# Reading a Helical Minibinder Against a LytR/AlgR-Family Response Regulator

The target is a LytR/AlgR family response regulator transcription factor from Emticicia, possibly one domain of it, and the binder is a 94-residue helical minibinder.

Target sequence: MKTIENIHVGSRTYVPPETIVMIQSDANYSLIYLVNGQKFIVSTCLKILEKRFAVINSFARVHKSFLVNLDYFKSYQEGHFLLENDLICIVSRRKFKRLREDNRVNLLND

Starting binder, the first reference: DLEFLDVFFDDPDFHDRVEDYFAAQGYDNRIKIAIFNILNRIKAGGASDEEADARVAEKFGFTEAEIEAIEQLVRNELLPQIQQLYEEWKREQQ

Modelled complex:
């Protein structure tokens, strides 16, 4: 049973949030990266998408350019998250420390 | 005063109201990206940003003439319409 089925990502497109690994800002539009390896572009900016995904606890704005589904976090190395599908995004050491202190990331080893 | 553009970029419900209007006009994703780029420039002060326009044109295959036509569409028709949608949306929030 799902409490939230799909999230509107723009252009009348609704996506199950569990299928999204990360959303990357590029200029004034967004690239959505799916767990199945596909990606697509929407006209909606990351600021709007962050608010739509705010109801989903696993999503975090980790950088001005990245909104990440933390359920797909694998490791942190040198200012970057490594995510499912070999995706990489920028996360400062200070931000990573804060996420760890809030138990938002599952740490196995650095 | 361009409060409605601030709200367009900040409020998902108003953003959806405007997107529904754009869908009714038949604007596809490619054209909407150009429109939103121009709206963002206008929100930031209205100055032309030829480098930003060139990046959108190159990435999405617009000619310079097409970008200029879209900017005229935005300034002459879409801005007034978005403002009108904003005033309607505000009344519904009371």
């Amino acid at each position: 049973m799902k409490t939230i089925e799909n999230i509107h990502v723009g252009s009348r497109t609704y996506v199950p949030p569990e299928t999204i690994v990360m959303i990357q800002s590029d200029a004034n539009y967004s690239l959505i990266y799916l767990v199945n390896g596909q990606k697509f572009i929407v006209s909606t900016c990351l600021k709007i998408l962050e608010k739509r995904f705010a109801v989903i606890n696993s999503f975090a704005r980790v950088h001005k350019s990245f909104l990440v589904n933390l359920d797909y976090f694998k490791s942190y190395q040198e200012g970057h998250f490594l995510l499912e599908n070999d995706l990489i995004c920028i996360v400062s050491r200070r931000k990573f420390k804060r996420l760890r202190e809030d138990n938002r990331v599952n740490l196995l080893n650095d | 005063d361009l409060e409605f553009l601030d709200v367009f970029f900040d409020d998902p419900d108003f953003h959806d109201r405007v997107e529904d209007y754009f869908a009714a006009q038949g604007y596809d994703n490619r054209i909407k990206i150009a429109i939103f780029n121009i709206l963002n420039r206008i929100k930031a002060g209205g100055a032309s940003d030829e480098e930003a326009d060139a990046r959108v044109a190159e990435k999405f295959g617009f000619t310079e003439a097409e970008i200029e036509a879209i900017e005229q569409l935005v300034r002459n028709e879409l801005l007034p319409q978005i403002q009108q949608l904003y005033e309607e949306w505000k009344r519904e929030q009371q």

Every structure and every binding outcome below is computed; nothing here has been measured.

## Helices 1 to 3 along the target's 43–52 stretch

The first mutant carries four replacements: F9Y/P12D/D16N/F36I. In the reference, F9 on helix 1 lightly touches the target's C45, K47 and I48. P12, on helix 2, packs against I48, K51 and R52. D16, also on helix 2, hydrogen-bonds to H8 and forms a salt bridge with R52, while F36 on helix 3 packs on S43. After F9Y/P12D/D16N/F36I, the predicted affinity for the target is far lower, and the reference stands. The model no longer settles on a dependable arrangement, so the new side chains have no contacts we can read. One likely contributor is D16N, which removes the negative charge facing R52, but four changes came together and none can be singled out.

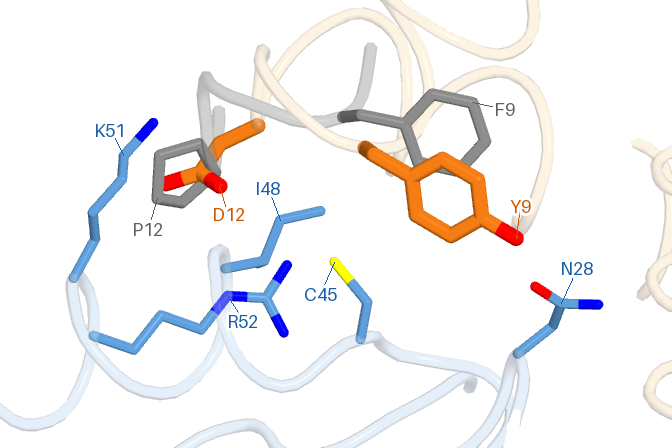
Close-up of P12D and F9Y with target residues N28, C45, I48, K51 and R52; the old side chains are gray, the new ones orange and the target's residues blue. Dashes in these pictures mark polar contacts in a single prediction; the text goes by what most predictions agree on, which may be fewer bonds.

The next mutant is F36H/F60W. F36 packs on the target's S43, and F60, on helix 4, packs on the target's Y29. The F36H/F60W variant looks, in the predictions, like a much worse binder than the reference, which is kept. Again the computed complex has no reliable placement. Histidine is more polar than phenylalanine, which may suit the packing at position 36 poorly. Tryptophan keeps an aromatic ring at position 60, so the contacts give no clear reason to blame it.

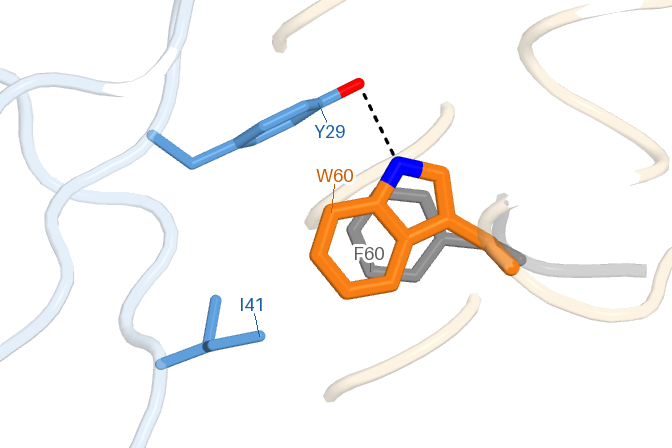
Close-up of F60W with target residues Y29 and I41.

## Helix 3 at N28

Now take N40H/Y86F. N40 sits on helix 3, where it both hydrogen-bonds to and packs on the target's N28. Y86, on helix 5, has no steady contact with the target. The predicted outcome of N40H/Y86F is a gain in binding to the target, so both replacements are carried forward into a new reference.

H40 keeps the hydrogen bond and the packing on N28, and F86 still touches nothing steadily. Elsewhere, E19 loses its hydrogen bond to S43 and K59 its salt bridge with D26. The contact list therefore doesn't explain the gain. What it does show is that histidine can do asparagine's job at N28.

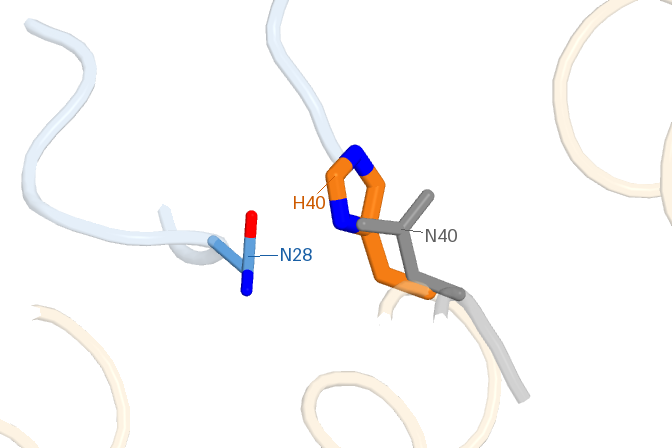
Close-up of N40H with target residue N28.

## Helices 1 and 2 from K47 to R52

F8A/Q83R comes next. F8, on helix 1, only grazes the target's I48, and Q83, on helix 5, has no steady contact. In notebook shorthand: mutant F8A/Q83R vs the reference → equivalent, as predicted. The reference is unchanged. A8 grazes I48 just as F8 did, and R83 remains without a steady partner. Hydrogen bonds appear from H15 to T44 and from E19 to S43, with no predicted benefit. The likely reason for the tie is simple: neither edited side chain was doing much at the interface.

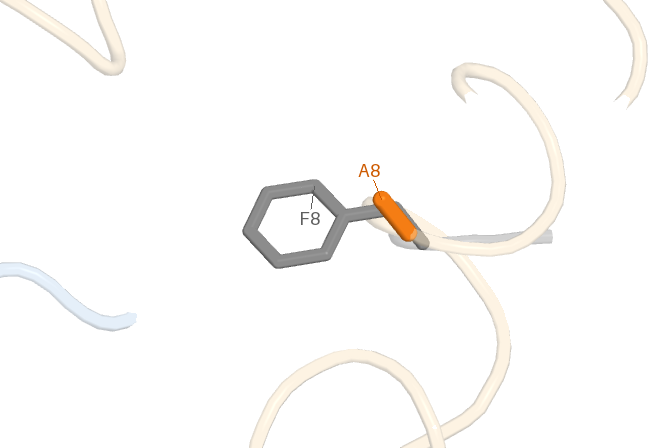
Close-up of F8A, with no target residue close enough to be drawn.

The mutant F9D/E19N returns to position 9, where the phenylalanine lies lightly against C45, K47 and I48. E19, on helix 2, hydrogen-bonds to the backbone of the target's S11. What happens to predicted binding with F9D/E19N is that it drops steeply, and neither replacement is kept. No trustworthy pose remains to compare. Aspartate puts a charge where an apolar ring sat beside I48, which probably suits the spot badly, although E19N may share the blame.

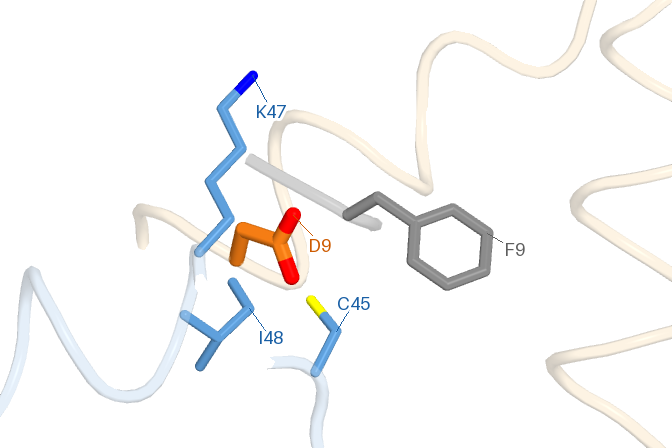
Close-up of F9D, laid onto the earlier design's pose, with target residues C45, K47 and I48.

D10W/D16H replaces two acids. D10, on helix 1, packs on K47 and forms a salt bridge with it, while its backbone hydrogen-bonds to K51. D16 hydrogen-bonds to H8 and pairs with R52. With D10W/D16H installed, the binder is predicted to prove far inferior, and the reference holds. The modelled complex loses any dependable geometry. The inference is one of charge: K47 and R52 are both positive, and each loses an acidic partner.

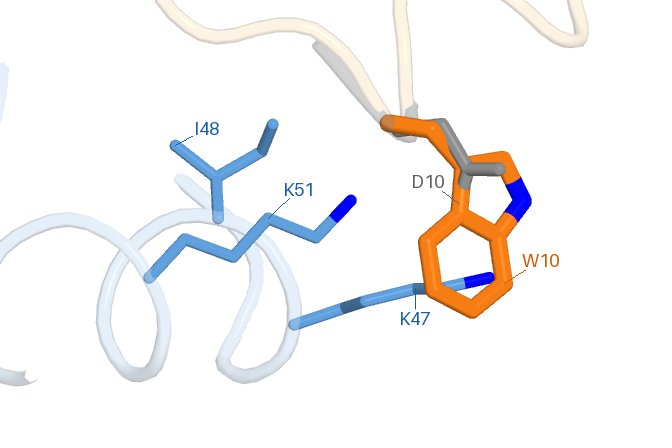
Close-up of D10W, laid onto the earlier design's pose, with target residues K47, I48 and K51.

D10S/P12L offers a different view of the same corner. D10 has the contacts just described, and P12 now packs on I48 and K51. After D10S/P12L, the predicted affinity for the target is lower, though not drastically so, and the reference stays.

This time the pose is readable. S10 keeps the backbone hydrogen bond to K51 but loses both the packing and the salt bridge with K47. L12 packs on I48, K51 and also R52. A23 now packs on R12, while H40 loses its hydrogen bond to N28. Serine carries no charge to pair with K47, and this plausibly costs more than leucine's extra contact returns.

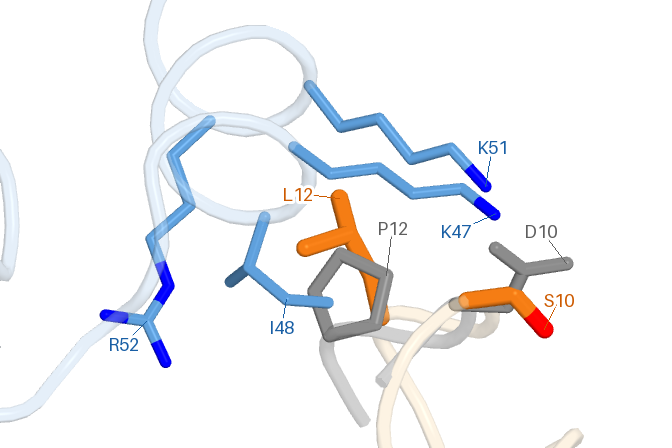
Close-up of P12L and D10S with target residues K47, I48, K51 and R52.

## Helix 4 at D26, with its neighbors

The mutant D11T/D20S/H40N/R55T spreads over four places. D11, in the loop after helix 1, barely reaches I48. D20, on helix 2, forms a salt bridge with the target's R12. H40 hydrogen-bonds to and packs on N28, and R55, on helix 4, forms a salt bridge with D26. The D11T/D20S/H40N/R55T variant looks, by prediction, like a far worse binder than the reference, so nothing is carried forward. The model finds no stable placement. D20S and R55T each remove a charge that had an opposite partner on the target, a likely cause. H40N merely restores the starting residue, which was compatible with a well-defined complex, so it is unlikely to explain the collapse by itself.

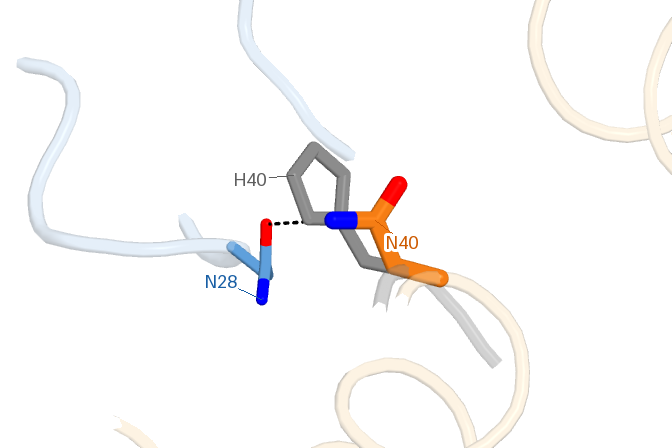
Close-up of H40N with target residue N28.

In A23N/R55F, A23 on helix 2 lies lightly against R12, and R55 holds its salt bridge with D26. The predicted outcome of A23N/R55F is a severe loss of binding to the target, and the reference remains. There is no credible pose from which to read new contacts. Phenylalanine cannot pair with the negative D26, which probably matters here, but A23N is not separated from it.

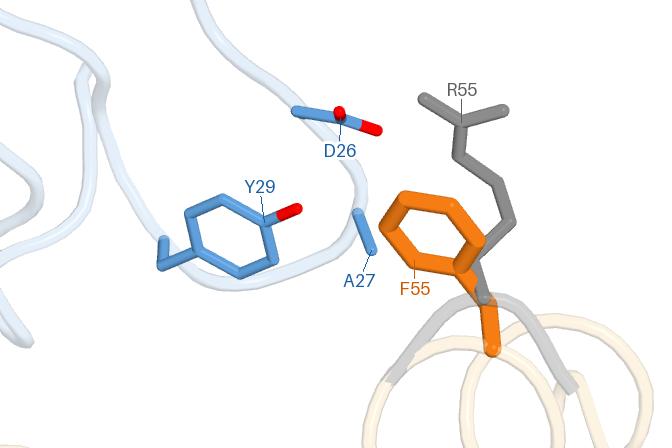
Close-up of R55F with target residues D26, A27 and Y29.

F9Y/R55D pairs position 9, with its light touches on C45, K47 and I48, with the same arginine facing D26. In shorthand: mutant F9Y/R55D vs the reference → far worse, as predicted. The reference stays. The interface again cannot be placed with any confidence. Aspartate at 55 would set one negative charge toward another, so repulsion is a reasonable inference. What the added hydroxyl of F9Y contributes is left open.

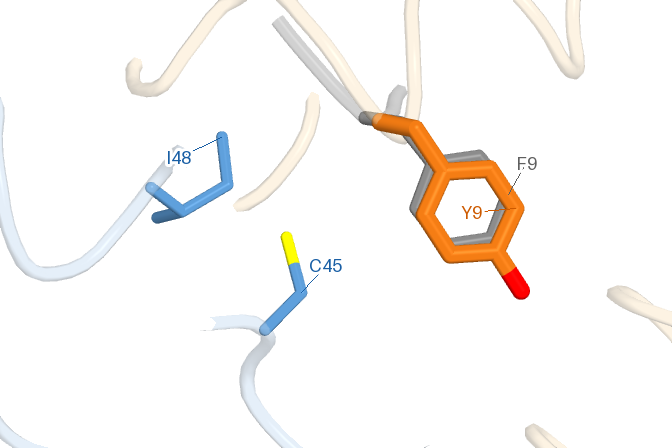
Close-up of F9Y with target residues C45 and I48.

F9E/H15A/N29M/R55Y changes four contact positions. Besides F9 and R55, whose roles are unchanged, H15 on helix 2 packs on I48, and N29 on helix 3 hydrogen-bonds to the backbone of I41. What happens to predicted binding with F9E/H15A/N29M/R55Y is that it falls sharply, and all four replacements are dropped. The computed complex is too uncertain to interpret. Tyrosine at 55 lacks arginine's positive charge, in line with the other failures there, but this mutant cannot say how much each position contributes.

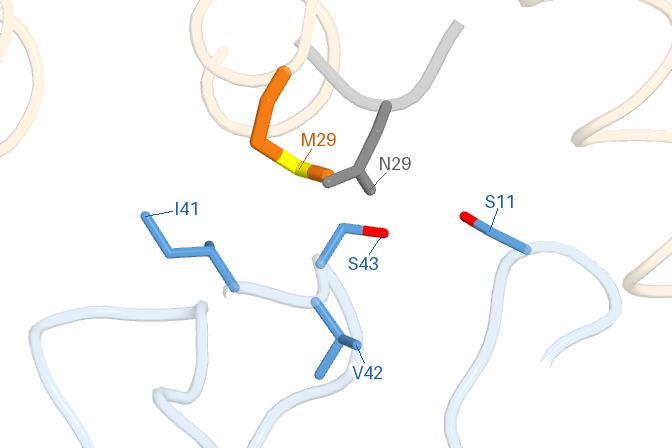
Close-up of N29M with target residues S11, I41, V42 and S43.

## Helices 2 to 4 around I41, S43 and I48

P12L/H15Y/F36T/H40S also draws on four positions. P12 packs on I48 and K51, H15 on I48, and F36 on S43, while H40 both packs on and hydrogen-bonds to N28. With P12L/H15Y/F36T/H40S installed, the binder is predicted to prove much inferior, and the reference is retained. The pose dissolves once more. P12L gave a readable complex alongside D10S, so the collapse more likely involves the other replacements or the combination. F36T, which swaps a large aromatic side chain for a small polar one, is a plausible contributor.

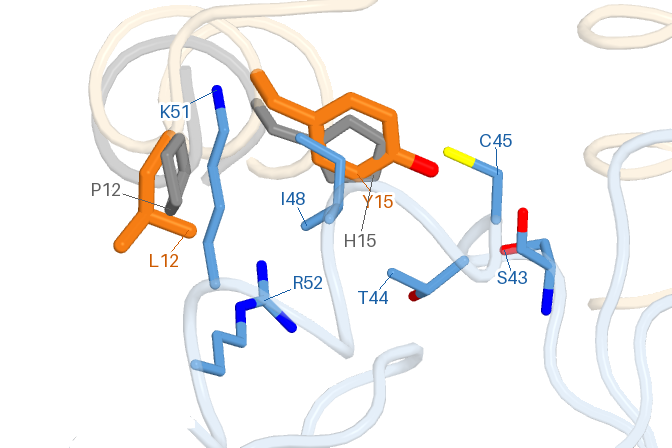
Close-up of H15Y and P12L with target residues S43, T44, C45, I48, K51 and R52.

D10E/A52L is a gentler mutant. D10 packs on and pairs with K47, and its backbone hydrogen-bonds to K51. A52, on helix 4, packs on the target's A27. After D10E/A52L, the predicted affinity for the target is about the same, and neither replacement enters the reference. E10 reproduces every contact of D10, and L52 still packs on A27, while V56 stops packing on Y29. Glutamate keeps the negative charge, which likely explains why it is tolerated beside K47.

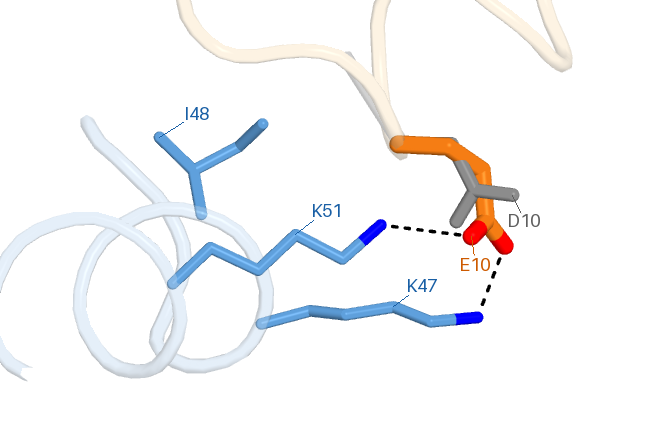
Close-up of D10E with target residues K47, I48 and K51.

H40S/K59L joins the N28 contact on helix 3 to K59 on helix 4, which packs on the target's I41. The H40S/K59L variant looks, in the computed comparison, like a far worse binder than the reference, which is unchanged. No dependable arrangement survives. Serine is much smaller than histidine and has no ring to pack on N28, a possible factor. Leucine could in principle still pack on I41, so the contacts leave the part played by K59L unexplained.

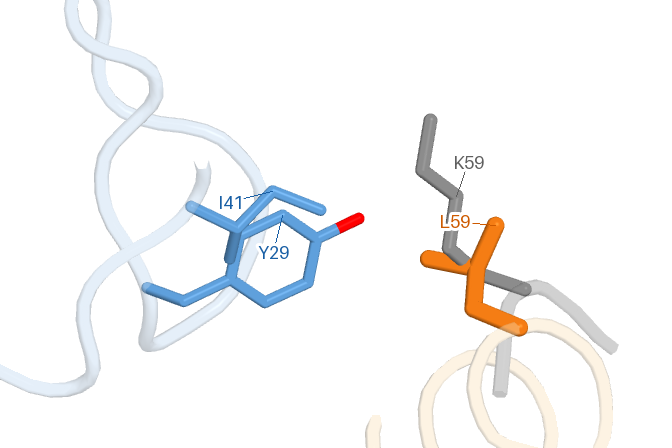
Close-up of K59L with target residues Y29 and I41.

## The ends of helices 1 and 2 at H8, K51 and R52

D10E/H15Q/N29Q/Q83R brings four replacements together. D10 has its K47 and K51 contacts, H15 packs on I48, N29 hydrogen-bonds to the backbone of I41, and Q83 has no steady contact. The predicted outcome of D10E/H15Q/N29Q/Q83R is a gain in binding to the target, and all four become part of the reference.

E10 now forms a salt bridge with K51. Q15 lightly touches H8, G10, T44 and R52. Q29 keeps the hydrogen bond to the backbone of I41, and R83 still has no steady contact. Around them, F9 packs on I48 and its backbone hydrogen-bonds to R52. P12 shifts its packing from I48 and K51 to H8, and D16 loses its salt bridge with R52. The changes suggest that this end of the binder settles differently, but the gain can't be assigned to any one replacement.

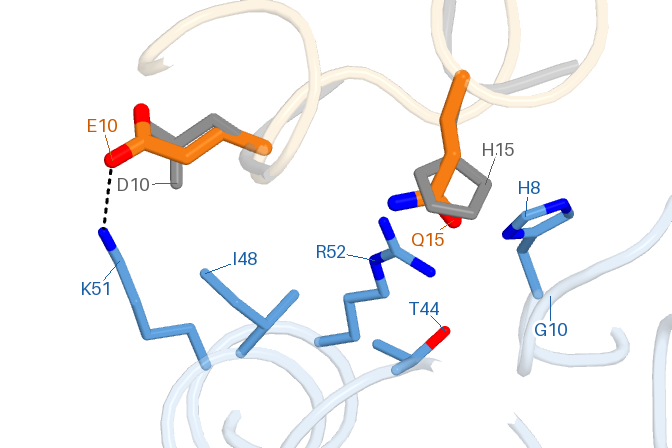
Close-up of D10E and H15Q, with the old binder laid onto the new pose and target residues H8, G10, T44, I48, K51 and R52.

E10R/R55E reverses two charges. E10 pairs with K51, while R55 pairs with D26 and packs on A27. Mutant E10R/R55E vs the reference → far worse, again as predicted, so the reference keeps E10 and R55. The model can't hold the complex in a clear position. Both replacements put like charge against like, and repulsion is the natural inference.

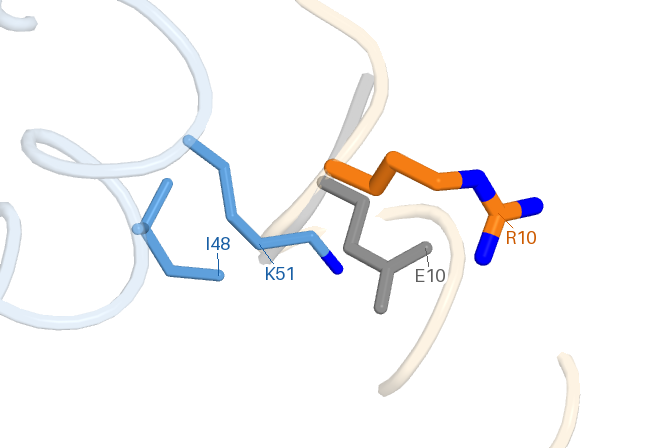
Close-up of E10R, laid onto the earlier design's pose, with target residues I48 and K51.

In D13E/I33K, D13 on helix 2 only brushes the target's Y14, and I33 on helix 3 packs on Y29 and S43. What happens to predicted binding with D13E/I33K is that it plunges, and both replacements are discarded. The new contacts can't be resolved. Lysine brings a charge to a position that made apolar contact with Y29, a more likely problem than the acid-for-acid change at 13, though the two aren't isolated.

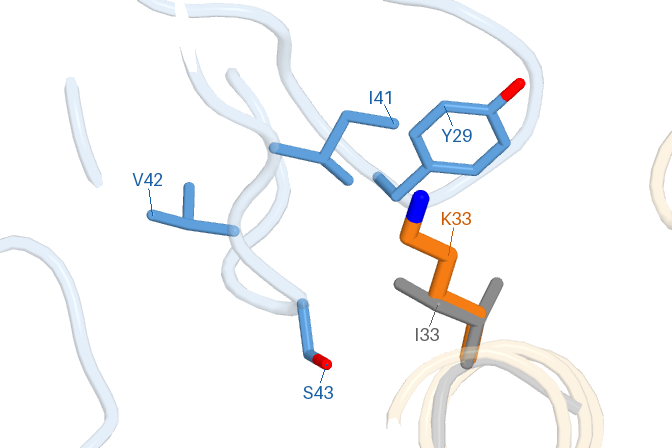
Close-up of I33K, laid onto the earlier design's pose, with target residues Y29, I41, V42 and S43.

P12N/N37D touches helices 2 and 3. P12 packs on H8, and N37 hydrogen-bonds to the target's N28. With P12N/N37D installed, the binder is predicted to prove far inferior, and the reference stays as it is. The interface has no reliable pose. Asparagine is more polar than proline, but apolar leucine also fared poorly in its two mutants, so polarity alone doesn't account for position 12.

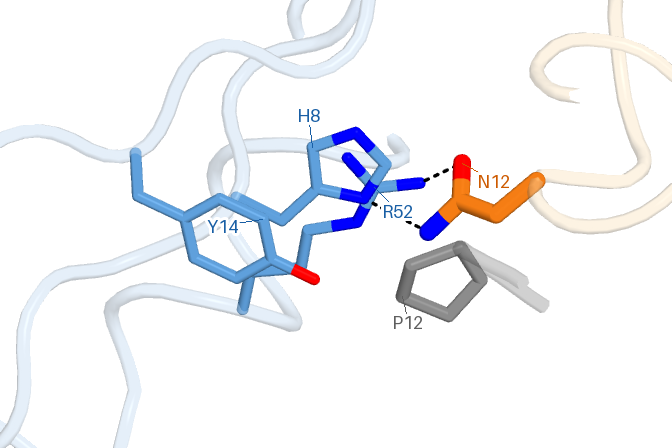
Close-up of P12N with target residues H8, Y14 and R52.

## Helix 4 at A27 and Y29

F8A/V56I revisits F8, which no longer has any steady contact, and adds V56 on helix 4, which packs on the target's Y29. After F8A/V56I, the predicted affinity for the target is far higher, and both replacements join the reference.

A8 still makes no steady contact. I56 packs on A27 as well as Y29. E10 now packs on I48 and its backbone hydrogen-bonds to R52, Q15 hydrogen-bonds to T44, and K32 loses its hydrogen bond to S11. Isoleucine is larger than valine and equally apolar, so its added packing on A27 is a likely part of the gain. F8A made no predicted difference alongside Q83R, but here the two replacements are not separated.

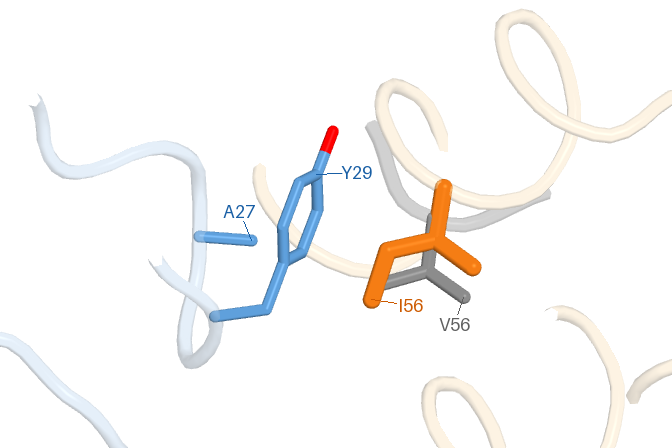
Close-up of V56I with target residues A27 and Y29.

This is the best design overall, predicted to bind far better than the starting one. It carries F8A/D10E/H15Q/N29Q/N40H/V56I/Q83R/Y86F.

Final binder: DLEFLDVAFEDPDFQDRVEDYFAAQGYDQRIKIAIFNILHRIKAGGASDEEADARIAEKFGFTEAEIEAIEQLVRNELLPQIRQLFEEWKREQQ

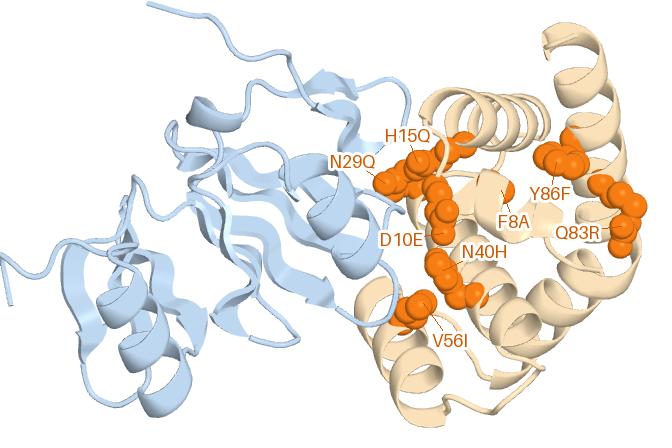
The whole final complex, with the target pale blue, the binder pale orange and the side chains that differ from the start shown as orange spheres.

## What this target wants from a binder

The predictions favor acids on helices 1 and 2, facing the target's basic residues. Position 10 takes aspartate or glutamate; serine, tryptophan and arginine all appear in poorer mutants. Keep D16, which hydrogen-bonds to H8 in the final model, and D20, which pairs with R12. Replacements at both fail, though always in company.

On helix 4, R55 is the most consistent lesson. Threonine, phenylalanine, aspartate, tyrosine and glutamate all coincide with a predicted collapse, so a positive charge opposite D26 looks important. Nearby, the target's A27 and Y29 favor apolar packing, with isoleucine at 56 the best seen. Aromatic F60 and the long side chain of K59 also belong to this patch, but each was tested only once and in company.

On helix 3, keep I33 apolar against Y29 and I41, and keep phenylalanine at 36 near S43. Position 29 needs a side chain able to hydrogen-bond to the backbone of I41, as asparagine and glutamine both do. Histidine at 40 suits N28, whereas serine appears only in failures.

Keep F9 and P12 as they are, since no replacement tried at either helps, even though the reasons remain unclear. Glutamine is the favored choice at 15. Positions 8, 83 and 86 have little direct contact and tolerate change. Above all, avoid reversing charges opposite K51 or D26, and avoid placing a charge in the apolar contacts around Y29.